The target is a DUF86 domain-containing protein from Alphaproteobacteria. Its binding site is a mostly helical surface where hydrophobic side chains lie among charged residues and neighbouring loops.

Target sequence: MTPLLSDPNDAAFVFEMHRSLEDIAALVADRVPQAFLSDRAKPHALATHFLTLGEAANRISRETWALYPQIEWQRIANLRHLIAHEYRKIDHAELWKIATTDAPGLARALPKPPPPADIL

Starting design, a 65-residue minibinder: NPGGSPAALGIREFYIKVVLALLAPRIERNTPDSDAEIDEFLKHLSEDDQEAVRRKIRARRAAAQ

The predicted pose of the binder on its target:
Amino acid sequence: MTPLLSDPNDAAFVFEMHRSLEDIAALVADRVPQAFLSDRAKPHALATHFLTLGEAANRISRETWALYPQIEWQRIANLRHLIAHEYRKIDHAELWKIATTDAPGLARALPKPPPPADIL
Amino acid sequence: NPGGSPAALGIREFYIKVVLALLAPRIERNTPDSDAEIDEFLKHLSEDDQEAVRRKIRARRAAAQ
């Protein structure tokens, strides 16, 4: 067990990454793209969750990044900047496809957060 | 697929797909102005990622005929 996953700040940001991916999964859970795209709020919420995912990754210490070199931390962290800059130009149908096909795999590749602090 | 499960997702591939979603309206417009916007956006990426995105753009445009 690495001591850096016991760092409460890094663990909290890893937890927030998982929360963002869970929120993404919930938004697209019914797998009906027409219903998603016609909703006035859901496409913007989806983009915000990808942005929040990148923000959380950016706040994780570089020491933790170095312990998980198989994770492309800088690319995930860059999503915050890229999405914030392009927020009103996003192809929401493409982002929906990414959410349904690729985001679950990212969730499986991330380190798991430690148990809640009251258990440790 | 060394050391990975079949379900493992390439995080780079995920990232490239998100970049393409951000660029998609300009990819579809396919004008000199939209290409200039794409070129400026891609400067935020590594050279390897720029090339990967440009390959995907060419493939999408070829398929749209």

All structures and changes in binding described here are computed, not measured. Each variant is compared with the parent sequence, meaning the best design so far.

## Variant 1: position 60

Problem: What does p.Arg60Lys do in binder helix 3?

Solution: It is predicted to be harmless, and the parent sequence stays. Both side chains are positive, and both only graze target Glu94.

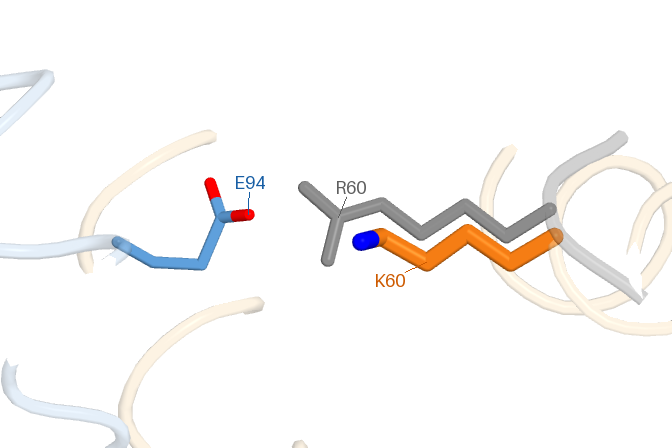
Mutation p.Arg60Lys, with the old side chain gray, the new one orange and target Glu94 blue. The close-ups each come from a single predicted structure, whose polar contacts are dashed; the discussion ignores those that don't recur across predictions.

## Variant 2: position 8

Problem: How does p.Ala8Ser fare in binder helix 1?

Solution: It ranks far higher and is kept. Alanine has no steady partner, whereas Ser8 lies against target loop residues Gln70 and Glu72, hydrogen-bonding to Glu72 and, backbone to backbone, to Gln70. A small polar residue probably helps anchor the helix here.

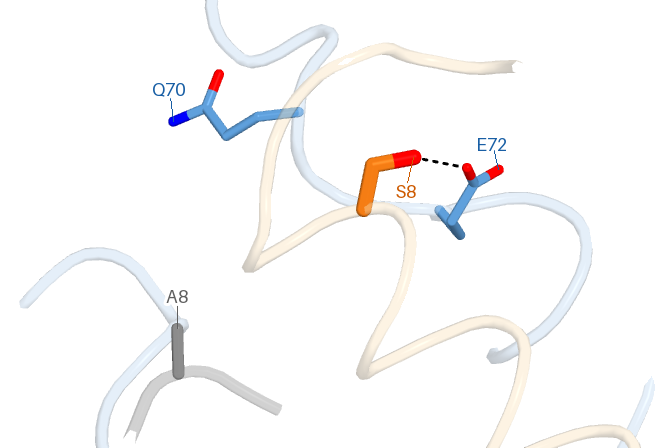
Mutation p.Ala8Ser near target Gln70 and Glu72, with the old binder overlaid on the new pose.

## Variant 3: position 10

Problem: What follows from p.Gly10Ile in helix 1?

Solution: The variant is predicted to bind more tightly and becomes the parent sequence. Unlike glycine, Ile10 reaches target Gly105 and Ala109. Added packing may contribute, as may a steadier helix once the flexible glycine is gone.

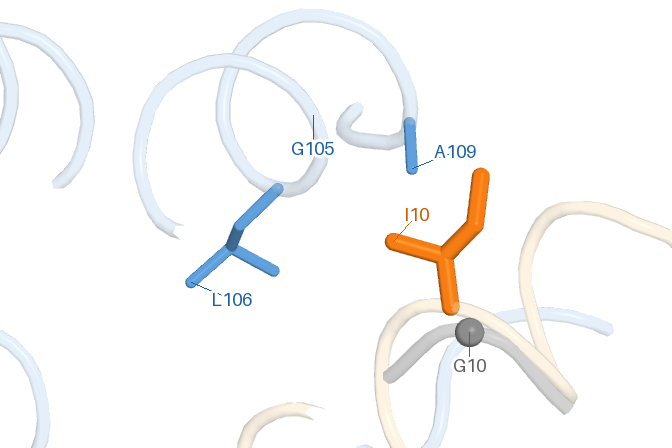
Mutation p.Gly10Ile beside target Gly105, Leu106 and Ala109.

## Variant 4: position 14

Problem: How does p.Phe14Gln in helix 1 compare?

Solution: It ranks far lower and is dropped. Phe14 nestles among target Phe50, Leu53, Ile98, Asp102, Ala103 and Leu106, a largely hydrophobic pocket that probably suits a polar amide poorly. The variant cannot be placed reliably, so its contacts are unknown.

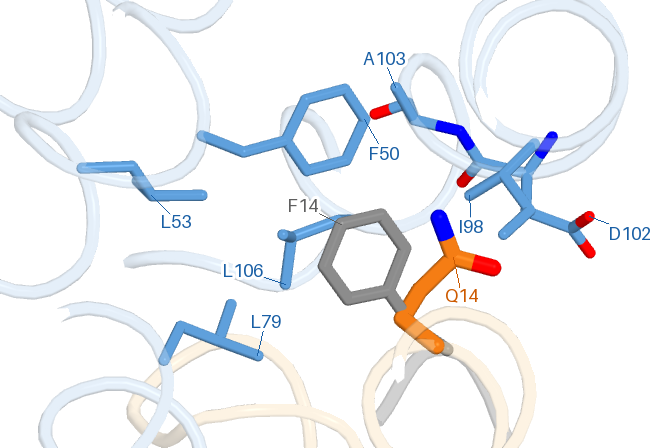
Mutation p.Phe14Gln, overlaid on the earlier pose, among target residues including Phe50, Ile98 and Leu106.

## Variant 5: positions 25 and 44

Problem: What happens with p.Pro25Lys in helix 1 plus p.His44Gln in helix 2?

Solution: The pair is predicted to be helpful, and both carry forward. His44 has no steady contact, while Gln44 hydrogen-bonds to target His81 and touches Leu82. Position 25 stays peripheral, though removing proline may ease the helix. Neither mutation is tested alone.

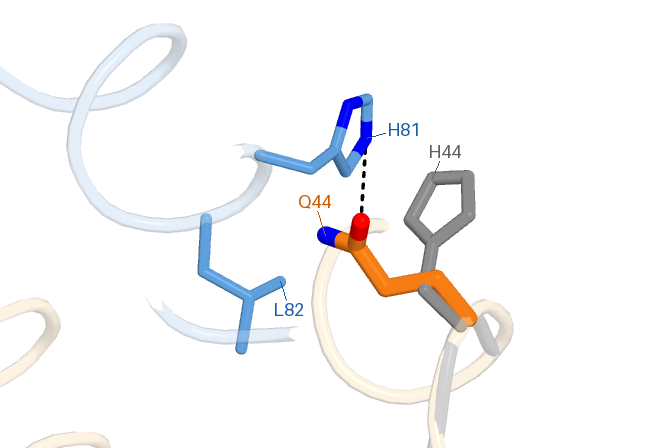
Mutation p.His44Gln with target His81 and Leu82.

## Variant 6: position 10

Problem: Does p.Ile10Val change anything?

Solution: It ranks about level, so Ile10 stays. Valine still meets target Ala109 and also touches Gly105, suggesting that isoleucine's extra carbon is dispensable.

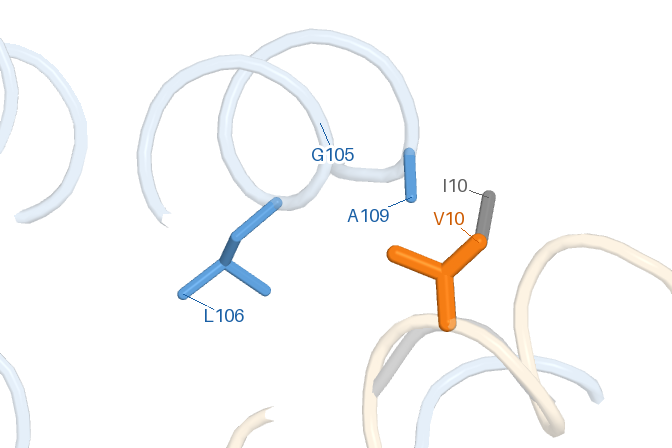
Mutation p.Ile10Val beside target Gly105, Leu106 and Ala109.

## Variant 7: position 12

Problem: What is the effect of p.Arg12Ala in helix 1?

Solution: It is predicted to be harmless but is not adopted. Alanine still touches target Arg75. Losing arginine's salt bridge to target Glu72 may be offset by relieving its repulsion with Arg75.

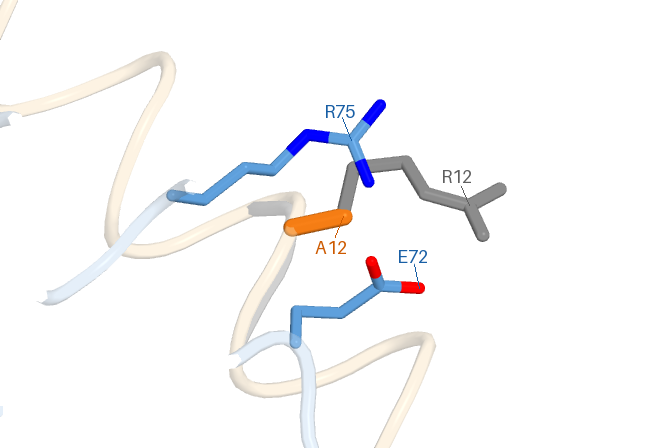
Mutation p.Arg12Ala near target Glu72 and Arg75.

## Variant 8: position 22

Problem: Where does p.Leu22Lys in helix 1 rank?

Solution: About level with the parent sequence, which stays. Leu22 rests against target Leu82, Ile83, Glu86 and Ile90. Lysine instead hydrogen-bonds to the backbone of target Leu82, His85 and Glu86, apparently an even trade.

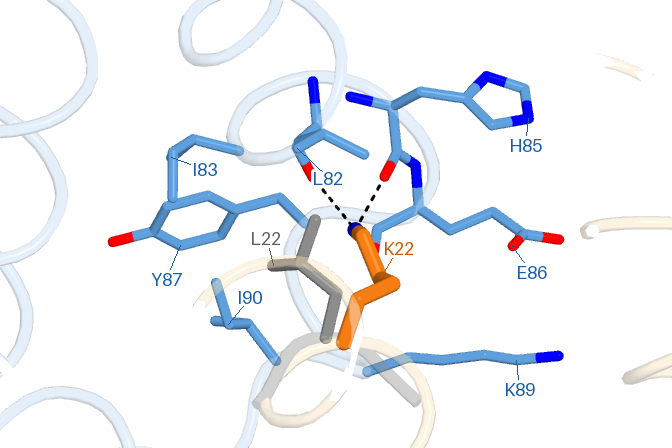
Mutation p.Leu22Lys among target residues including Leu82, His85 and Glu86.

## Variant 9: positions 26 and 45

Problem: What comes of pairing p.Arg26Gln in helix 1 with p.Leu45Trp in a binder loop?

Solution: The variant is expected to be a much weaker binder and is dropped. Arg26's salt bridge to target Glu86 disappears. Trp45 presses on target Leu82, which leucine only skims, while binder Phe41 loses Leu82 and binder Gln44 loses its bond to His81. Lost charge pairing, crowding or both could be responsible.

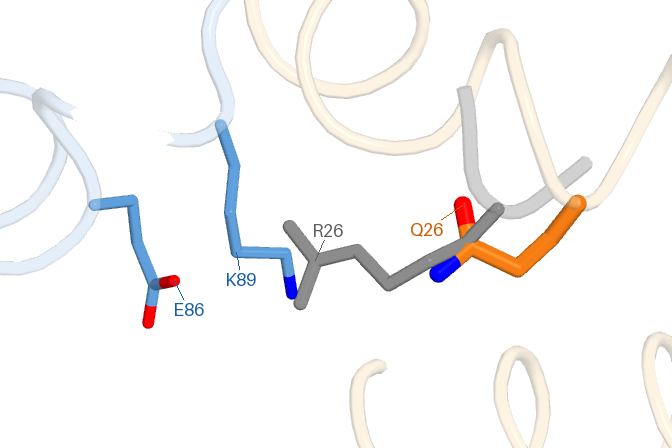
Mutation p.Arg26Gln near target Glu86 and Lys89.

## Variant 10: position 22

Problem: How does p.Leu22His fare?

Solution: It ranks lower, so Leu22 stays. Histidine hydrogen-bonds to target Glu86 and the Leu82 backbone but gives up Ile83 and Ile90. Lysine also loses that packing without penalty, so contacts alone do not explain this. Perhaps a rigid ring adapts less easily.

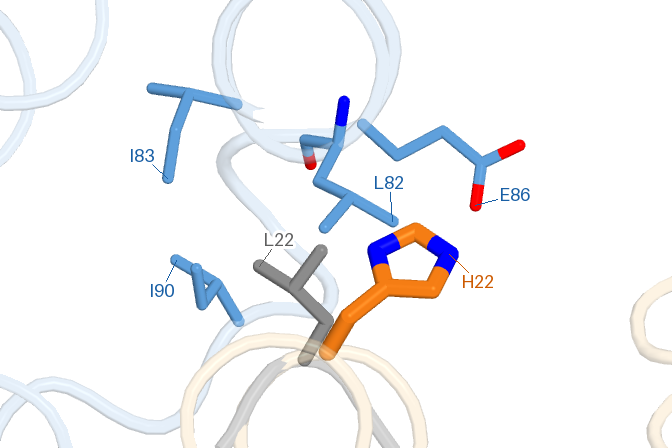
Mutation p.Leu22His with target Leu82, Ile83, Glu86 and Ile90.

## Variant 11: position 41

Problem: What does p.Phe41Glu do in helix 2?

Solution: The variant is predicted to bind far more weakly and is dropped. Phe41 covers target Leu82 and Glu86. Glutamate gains a hydrogen bond to target His85, but leaving Leu82 and placing negative charge beside Glu86 probably cost more.

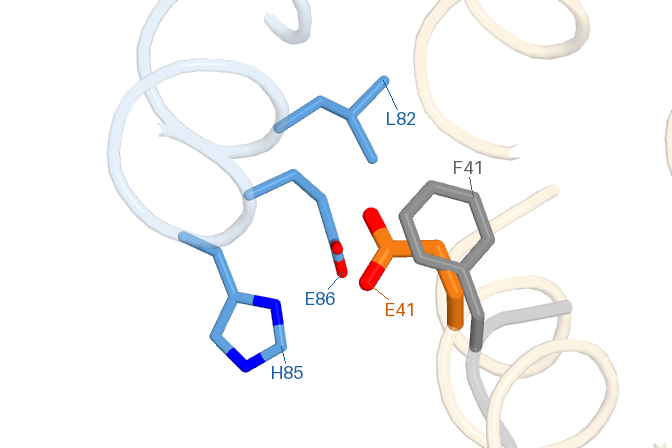
Mutation p.Phe41Glu beside target Leu82, His85 and Glu86.

## Variant 12: position 25

Problem: Does p.Lys25Arg shift the ranking?

Solution: Not appreciably, and Lys25 stays. Lysine only brushes the target loop, whereas arginine hydrogen-bonds to its Ile90 backbone. This peripheral bond seems to add little.

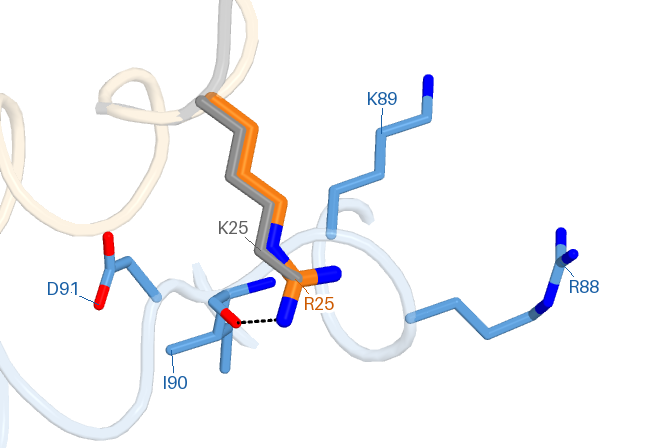
Mutation p.Lys25Arg near target Arg88, Lys89, Ile90 and Asp91.

## Variant 13: positions 10 and 49

Problem: What happens when p.Ile10Gly accompanies p.Asp49Pro, a helix 3 mutation?

Solution: The pair is predicted to be very harmful and is dropped. Position 10 loses target Ala109, Pro49 touches target Arg75 without aspartate's salt bridge, and binder Ser8 loses its hydrogen bonds. Binder Asp48 picks up Arg75 instead. Glycine and proline can both destabilize helices, so either may contribute.

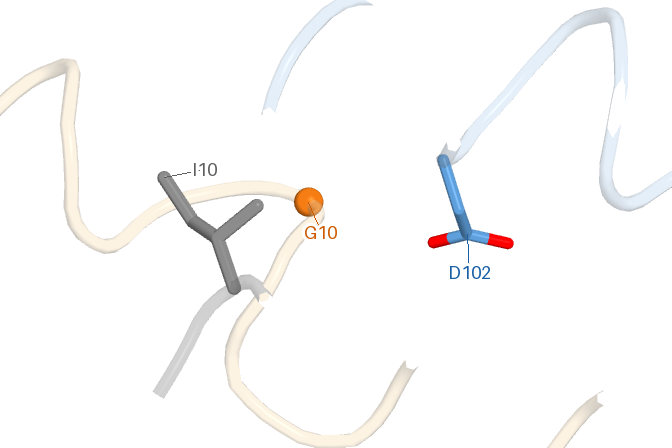
Mutation p.Ile10Gly with target Asp102, the old binder overlaid on the new pose.

## Variant 14: positions 10 and 18

Problem: How do p.Ile10Ala and p.Val18Ile in helix 1 fare together?

Solution: They are predicted to be harmless, leaving the parent sequence unchanged. Ile18 keeps valine's contacts with target Phe50, Leu79 and Ile98. Ala10 loses target Ala109, hinting that avoiding glycine matters more than that contact, although Ile18 could be compensating.

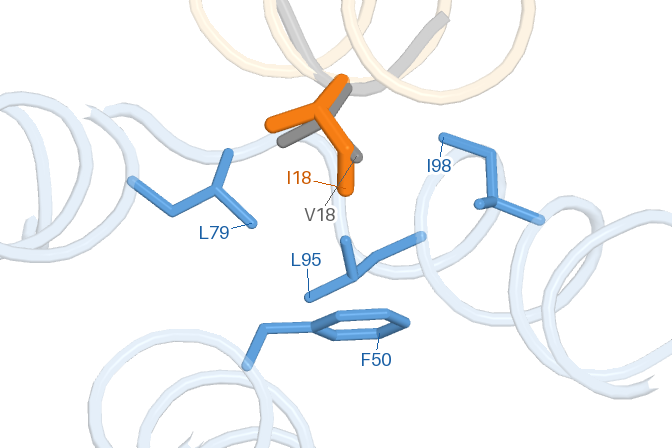
Mutation p.Val18Ile among target Phe50, Leu79, Leu95 and Ile98.

## Variant 15: positions 7 and 49

Problem: What results from p.Ala7Met in helix 1 plus p.Asp49Gln?

Solution: The variant ranks far lower and is dropped. Met7 leans on target Gln70 and Ala109, which alanine hardly reaches. Neutral Gln49 touches target Arg75, but the salt bridge passes to binder Asp48. As in variant 13, losing Asp49 is a plausible cause, though it is not isolated.

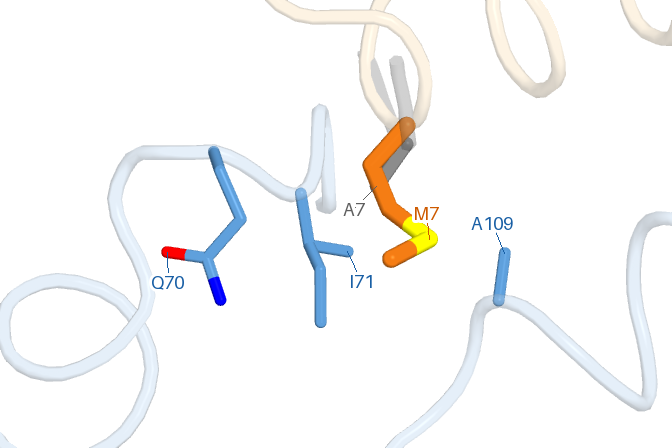
Mutation p.Ala7Met near target Gln70, Ile71 and Ala109.

## Variant 16: position 25

Problem: What is the effect of p.Lys25Gly?

Solution: Predicted binding is essentially unchanged, and Lys25 stays. Only glancing contacts with target Lys89, Ile90 and Asp91 vanish. This suggests that variant 5 gains from Gln44 or from removing proline, rather than from lysine itself.

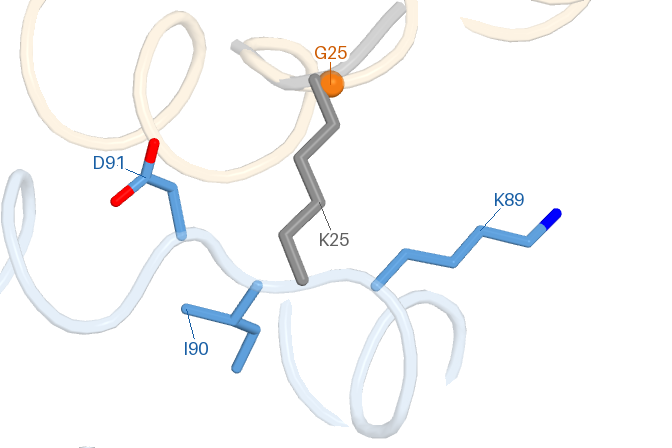
Mutation p.Lys25Gly beside target Lys89, Ile90 and Asp91.

## What the predictions favor

The best design is variant 5, carrying p.Ala8Ser, p.Gly10Ile, p.Pro25Lys and p.His44Gln. It ranks far above the start, and its interface is confidently predicted.

Final sequence: NPGGSPASLIIREFYIKVVLALLAKRIERNTPDSDAEIDEFLKQLSEDDQEAVRRKIRARRAAAQ

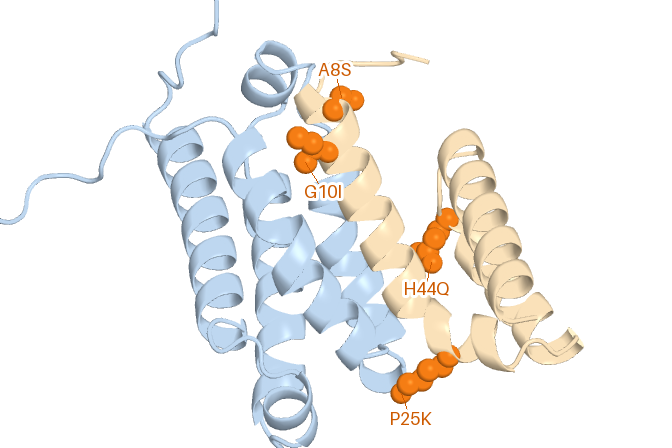
The final complex, with the target pale blue, the binder pale orange and side chains differing from the start as orange spheres.

The predictions favor a hydrophobic face on binder helix 1, with Phe14 in the pocket around target Phe50, Ile98 and Leu106, flanked by binder Ile11, Tyr15, Val18 and Leu22. In helix 2, they favor hydrophobic Phe41 against target Leu82.

Around this core, they favor matched polar groups, most clearly Ser8 against target Gln70 and Glu72. Binder Gln44, Arg26 and Asp49 appear worth keeping for target His81, Glu86 and Arg75, respectively, although that evidence comes from paired mutations. Position 10 accepts isoleucine or valine, and possibly alanine, while positions 12, 25 and 60 tolerate the single mutations tried.

The predictions disfavor a polar amide at binder position 14, negative charge at 41, histidine at 22 and glycine at 10. Less certainly, they also disfavor giving up the salt bridges at 26 and 49.